Mutating a Nanobody Against the ATP-Cone Domain of NrdR

The target is the ATP-cone domain of the transcriptional repressor NrdR from Lactobacillus delbrueckii subsp. bulgaricus. The binder is a nanobody of 116 residues.

Target sequence: LLVIKNDGTREAFSREKILNGVAAACQKRPVTSEQLNKLVDNVENRIRAKGVSEIYSKEIGELVMDQLADIDDVAYIRFASIYRQFTDMSS

Starting nanobody: QVQLQESGGGLVQAGGSLRLSCAASGNITSSNPMGWYRQAPGKEREFVAGIRGGGTKYADSVKGRFTISRDNAKNTVYLQMNSLKPEDTAVYYCAAVDLDEFKVYWGQGTQVTVSS

Numbering is sequential along each chain and follows no antibody scheme. The site on the target is largely helical, with hydrophobic residues such as I18, I60, F79, I82, Y83 and F86. It also includes the charged K5, E11 and K17 and the loop residues N6 and M89.

All structures and binding outcomes here are computed, not measured. Each mutant is made from the best design so far, called the baseline, and compared with it. Mutations are always in the nanobody, whose variable loops are CDR1, CDR2 and CDR3.

1. For R52->I in CDR2 with V97->Y in CDR3, the predicted verdict on binding is strongly unfavorable. In the baseline, R52 hydrogen-bonds to target N6 and the backbone of F86 and M89, while V97 rests against target I82 and F86. The mutant has no reliably modelled binding position. Isoleucine cannot make arginine's side-chain hydrogen bonds, and tyrosine may crowd the space valine fills, but either mutation could be responsible. Both are discarded.

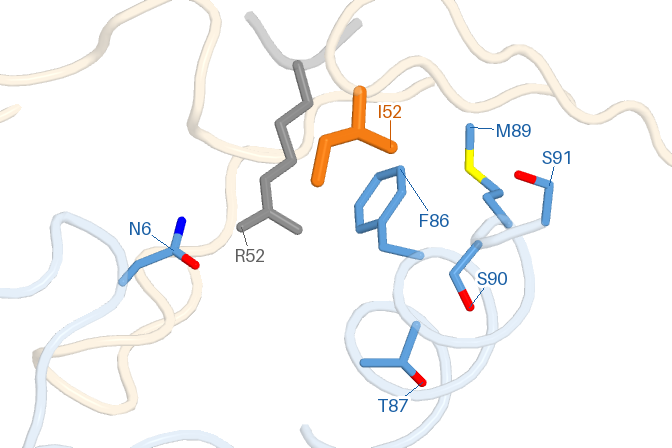
R52->I beside target N6, F86, T87 and M89, with the old side chain in gray, the new one in orange and target residues in blue. In every panel, a dashed line is a polar contact in that particular model; only those that persist from model to model count as bonds in the text.

2. I51->V in CDR2 likely gives a poorer binder than the baseline. Both side chains only graze target F86 and M89. Elsewhere, binder F102 gains contact with target F79, while binder A95 and V104 lose theirs with I82 and F79, respectively. Removing a methyl group may therefore act indirectly, by shifting how the nanobody sits. I51 stays.

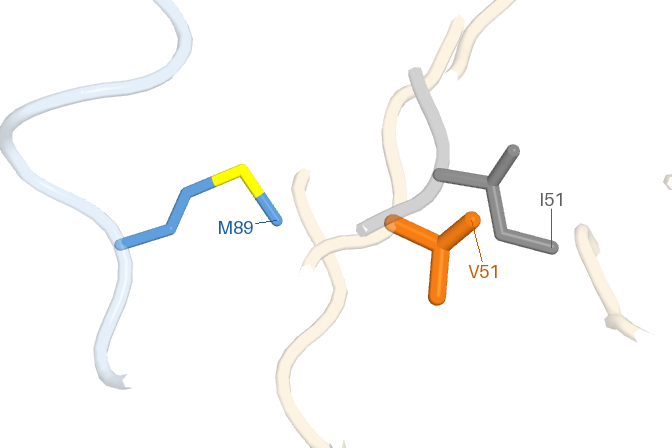
I51->V, shown with target M89.

3. On this prediction, E101->Y and V104->T, both in CDR3, would make binding stronger. E101 forms a salt bridge with target K17 but lies near the similarly charged E11. Tyrosine lies against both and hydrogen-bonds to E11. T104 keeps valine's contact with target I82 but loses F79, and binder Y37 shifts from target S81 and I82 to F86. Relief of charge repulsion may contribute, although neither mutation is tested alone. Both enter the baseline.

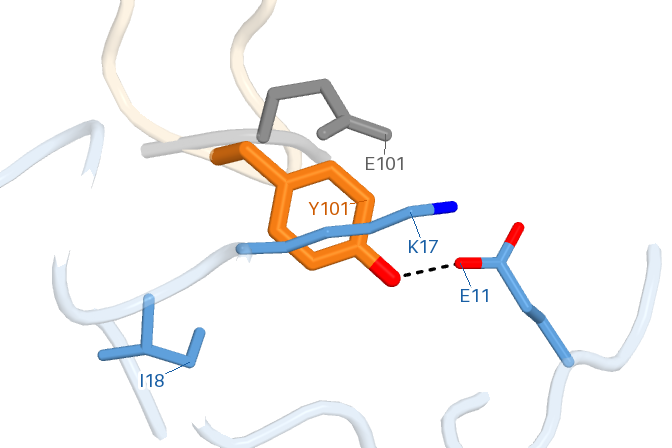
E101->Y, shown with target E11, K17 and I18.

4. Binding after R52->Y is predicted to be much weaker. In the current baseline, this CDR2 arginine hydrogen-bonds to target N6 and the backbone of F86 and T87, and lies along M89. No dependable complex emerges with tyrosine. Its rigid ring and single hydroxyl probably cannot replace a flexible side chain that donates hydrogen bonds in several directions. R52 is retained.

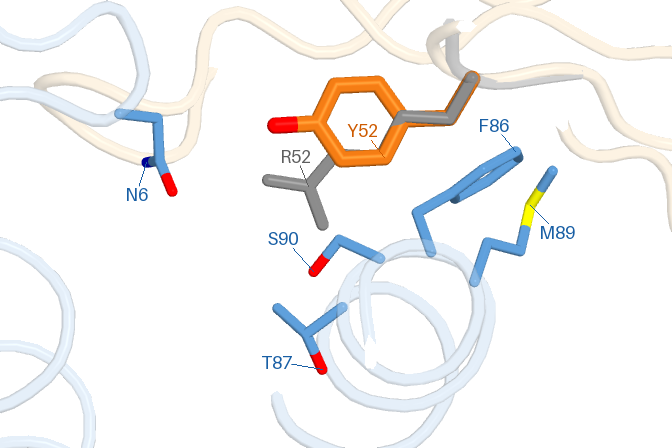
R52->Y overlaid on the baseline pose, with target N6, F86, T87 and M89.

5. K57->V in CDR2 yields a binder expected to grip the target far less firmly than the baseline. Lysine hydrogen-bonds to target Q85 and rests against Q85 and M89, whereas the mutant cannot be placed with confidence. Valine's branching close to the backbone may suit this position poorly, but that cannot be separated from the loss of lysine's contacts. The mutation is dropped.

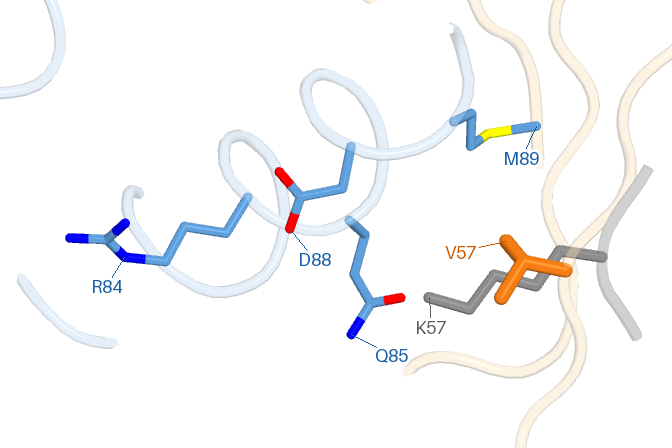
K57->V, shown with target R84, Q85, D88 and M89.

6. G50->S and K57->R in CDR2, with D100->N in CDR3, appear highly detrimental to predicted binding. G50 lies at the edge of target F86 and M89, and K57 bonds to Q85. D100 hydrogen-bonds to target N6 and S57 and touches K5, so its negative charge may be useful near that lysine. With no trustworthy model of the mutant complex, the damage cannot be traced to any one mutation. None is kept.

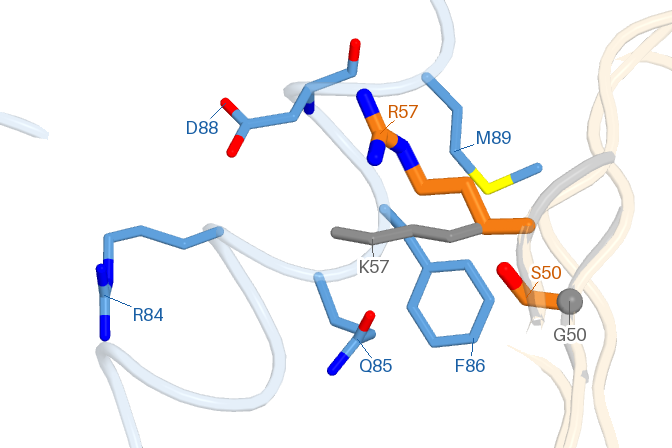
K57->R and G50->S overlaid on the baseline pose, with target Q85, F86 and M89.

7. L99->F in CDR3 likely makes a much poorer binder than the baseline. Leucine nestles against target N6, Y83 and T87, but the phenylalanine mutant finds no convincing position on the target. Both residues are hydrophobic, which suggests that the larger, flat ring is a poor match for the space. L99 stays.

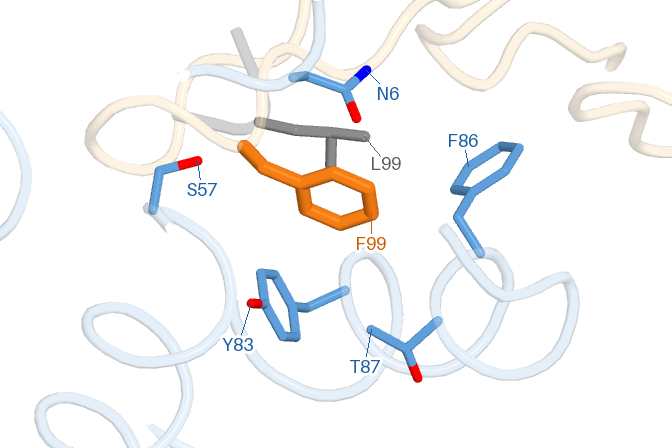
L99->F, shown with target N6, Y83, F86 and T87.

8. For R52->S in CDR2, the computed verdict is strongly unfavorable. Arginine reaches target N6, the backbone of F86 and T87, and M89, while with serine the binding arrangement becomes uncertain. Serine can form hydrogen bonds but is probably too short to span these partners, so polarity alone seems insufficient. The baseline is unchanged.

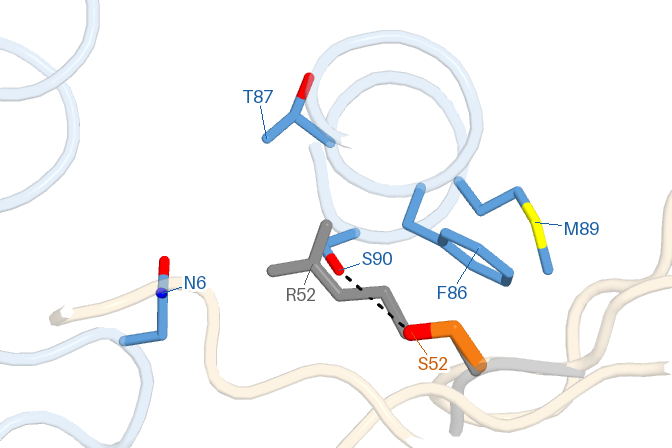
R52->S, shown with target N6, F86, T87 and M89.

9. On this prediction, G50->F with R52->S, both in CDR2, would make binding much weaker. The pair removes arginine's hydrogen bonds and adds a bulky ring where glycine only skirts target F86 and M89. No reliable complex results. R52->S is already severely damaging alone, so this shows only that phenylalanine does not rescue it. Both are discarded.

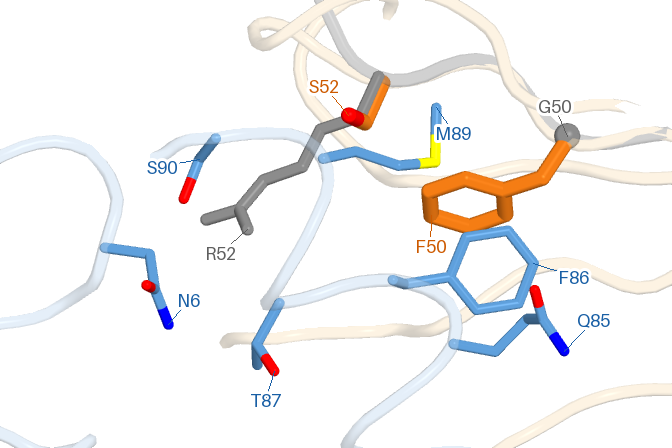
R52->S and G50->F overlaid on the baseline pose, with target N6, Q85, F86 and M89.

10. Binding after L99->V in CDR3 is expected to be much weaker. Leucine's contacts with target N6, Y83 and T87 give way to an uncertain placement of the whole nanobody. Valine is also aliphatic but is a carbon shorter, and may not reach these residues. Taken with phenylalanine, it suggests a narrow tolerance for size and shape. Leucine remains.

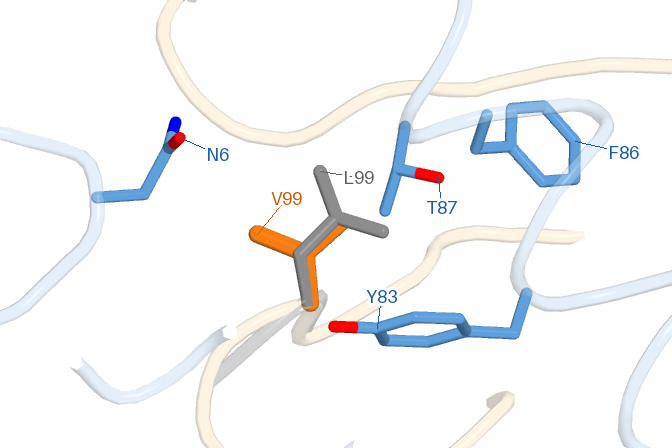
L99->V, shown with target N6, Y83, F86 and T87.

11. L99->I, Y101->L and T104->F, all in CDR3, yield a binder predicted to grip less firmly than the baseline. I99 still touches target N6 and T87, adds K58, and exchanges packing against Y83 for a backbone hydrogen bond. L101 keeps target K17 but loses the bond to E11, while F104 spreads over target F79, I82 and Y83. Binder D100 also loses a hydrogen bond to target N6, although binder S31 gains one. The lost polar contacts may outweigh the added packing, but the mutations cannot be judged separately. None is carried forward.

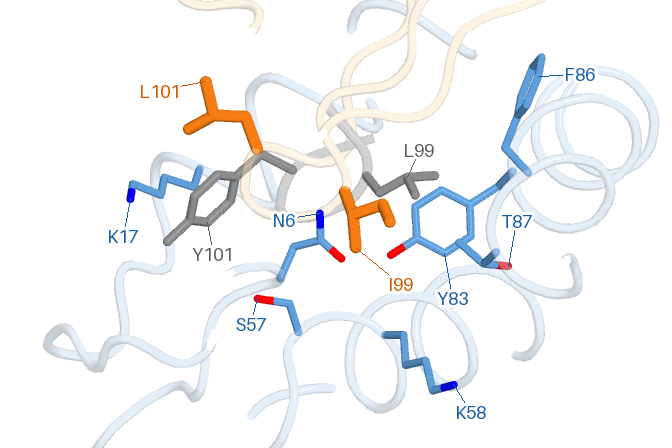
L99->I and Y101->L, shown with target N6, K17, K58, Y83 and T87.

12. L99->S in CDR3 appears highly detrimental to modelled binding. The mutant has no well-defined position on the target. A small polar side chain presumably cannot supply the nonpolar surface that leucine presents to target N6, Y83 and T87. Of the replacements so far, only isoleucine, which matches leucine in size, occurs in a credible complex. L99 is retained.

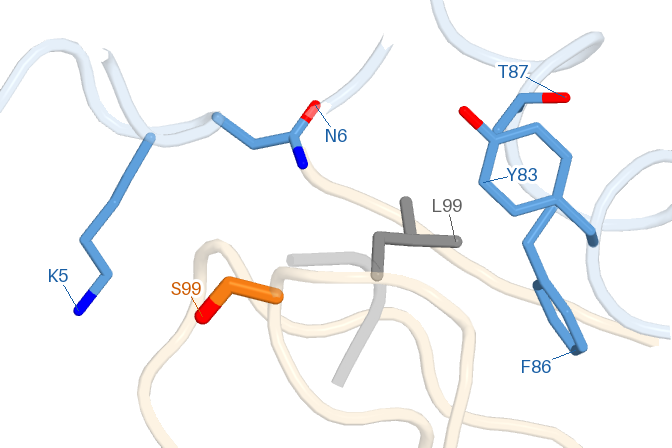
L99->S overlaid on the baseline pose, with target N6, Y83, F86 and T87.

13. For P33->Q in CDR1 with D100->N and Y101->G in CDR3, the predicted verdict is strongly unfavorable. In the baseline, P33 rests on target F86, D100 bonds to target N6 and S57, and Y101 meets target E11 and K17. The mutant alters all these patches and cannot be positioned reliably. D100->N is shared with mutant 6, which casts suspicion on it without isolating its effect. The set is dropped.

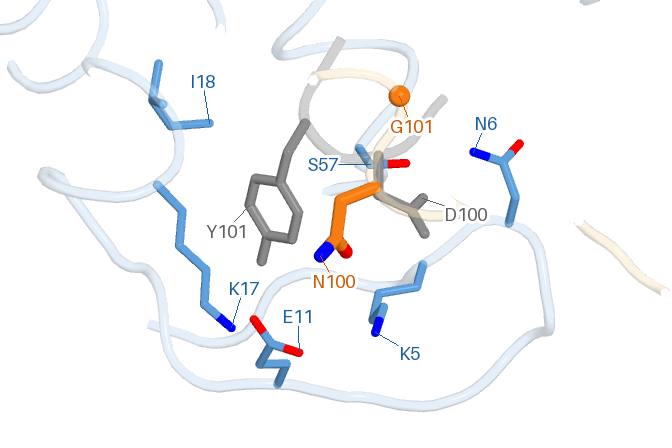
D100->N and Y101->G overlaid on the baseline pose, with target K5, N6, E11, K17 and S57.

14. G55->S in CDR2 likely gives a better binder than the baseline. Glycine only brushes target M89, whereas serine hydrogen-bonds to both the backbone and side chain of target S90. Binder R52 also gains a bond to the backbone of M89. A small hydroxyl group seems well suited to extending the polar network along this target loop. S55 joins the baseline.

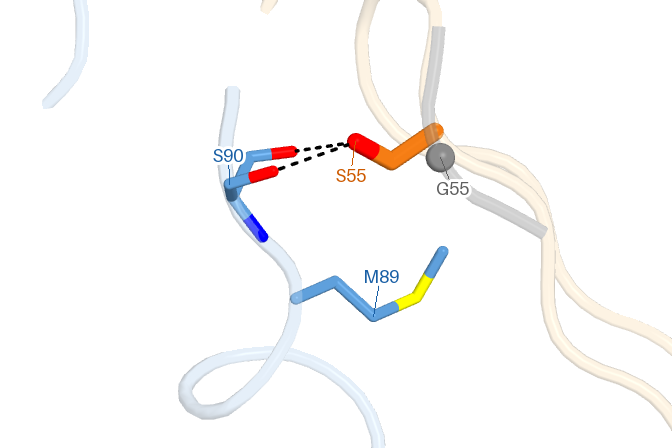
G55->S, shown with target M89 and S90.

15. On this prediction, I51->V and K57->G in CDR2, with Y101->D in CDR3, would make binding stronger. V51 remains peripheral, and G57 gives up lysine's hydrogen bonds to target Q85. D101 trades tyrosine's bond to target E11 for a salt bridge with K17, despite the nearby negative charge of E11. Binder Y37 regains target S81 and I82, while S55 loses its bond to the S90 side chain. No single mutation can take the credit. Since I51->V alone is unfavorable in mutant 2, its effect is either outweighed or dependent on context, and lysine at binder position 57 is evidently dispensable here. All three are carried forward.

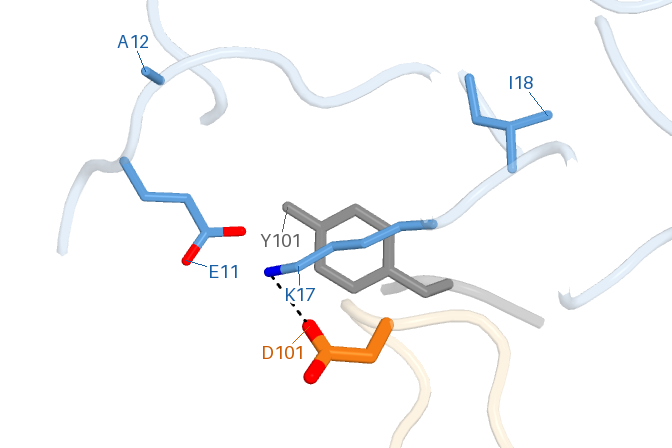
Y101->D, shown with target E11, A12, K17 and I18.

16. Binding after P33->L in CDR1 is predicted to be much weaker. Proline sits against the ring of target F86, and the leucine mutant gives no dependable complex. Leucine may be too large for this contact, or the loop may need proline's constrained backbone. P33 stays.

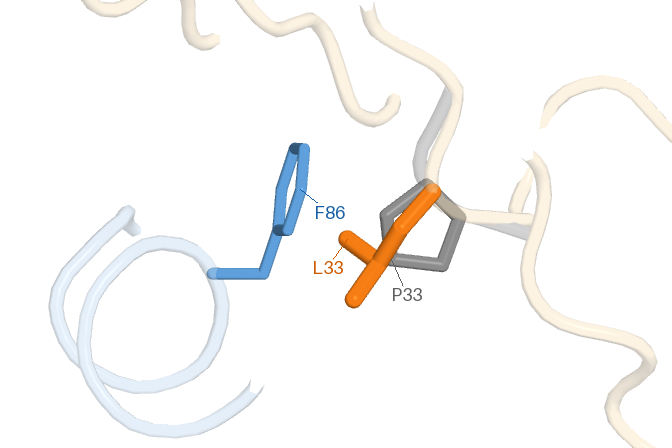
P33->L overlaid on the baseline pose, with target F86.

17. T56->I in CDR2 yields a binder expected to grip the target more firmly than the baseline. Threonine and isoleucine alike make only glancing contact with target M89, so direct contacts do not explain the gain. Nearby, binder R52 gains a hydrogen bond to the backbone of target T87, and S55 settles against M89, suggesting a subtle repositioning of the loop. I56 is kept.

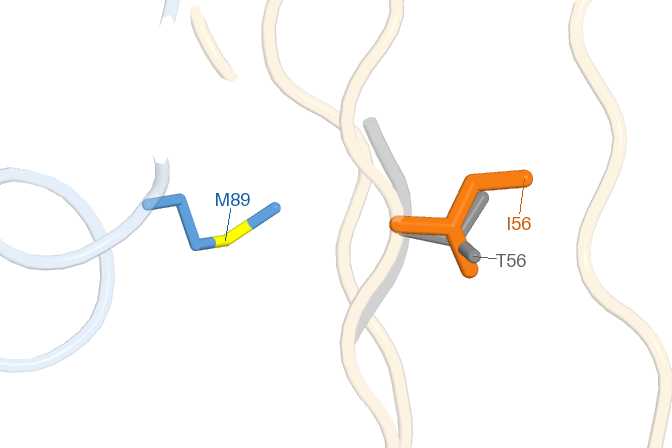
T56->I, shown with target M89.

The best design is mutant 17, which is predicted to bind far better than the starting nanobody. Its net mutations are I51->V, G55->S, T56->I, K57->G, E101->D and V104->T.

Final nanobody: QVQLQESGGGLVQAGGSLRLSCAASGNITSSNPMGWYRQAPGKEREFVAGVRGGSIGYADSVKGRFTISRDNAKNTVYLQMNSLKPEDTAVYYCAAVDLDDFKTYWGQGTQVTVSS

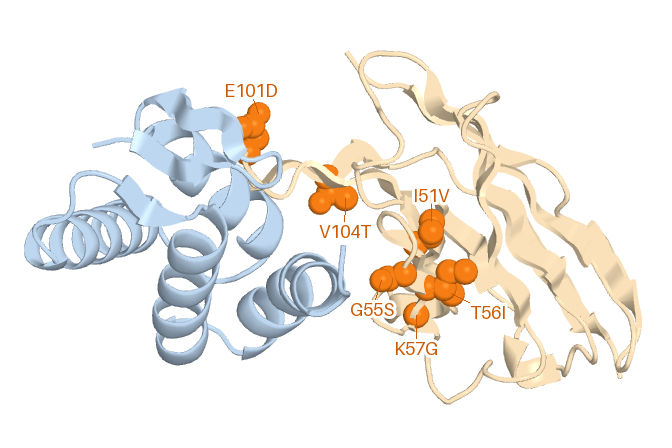
The final complex, with the target in pale blue, the binder in pale orange and side chains that differ from the start as orange spheres.

Against this target, the predictions favor a hydrophobic center bordered by hydrogen bonds. Binder P33, V97 and L99, with framework Y37 and W106, together cover target I82, Y83 and F86, while binder F102 reaches target I18, I60 and F79. Single mutations support proline at 33 and leucine at 99. The roles of Y37, F102 and W106, and of a salt bridge from binder E44 to target R78, rest on modelled contacts alone.

Around that center, the predictions favor arginine at 52 to link target N6 with the backbone of F86, T87 and M89, serine at 55 to engage target S90, and isoleucine beside it at 56. Aspartate at 100 bonds to target N6 and S57, aspartate at 101 pairs with target K17, and threonine at 104 meets target I82 and Y83. These last three choices, like glycine at 57, are tested only in combinations.

The predictions disfavor short or aromatic replacements for binder R52, smaller or aromatic replacements for L99, leucine at 33 and valine at 57. They favor preserving the closely fitted residues at 33, 52 and 99 and refining the CDR2 edge that faces target M89 and S90.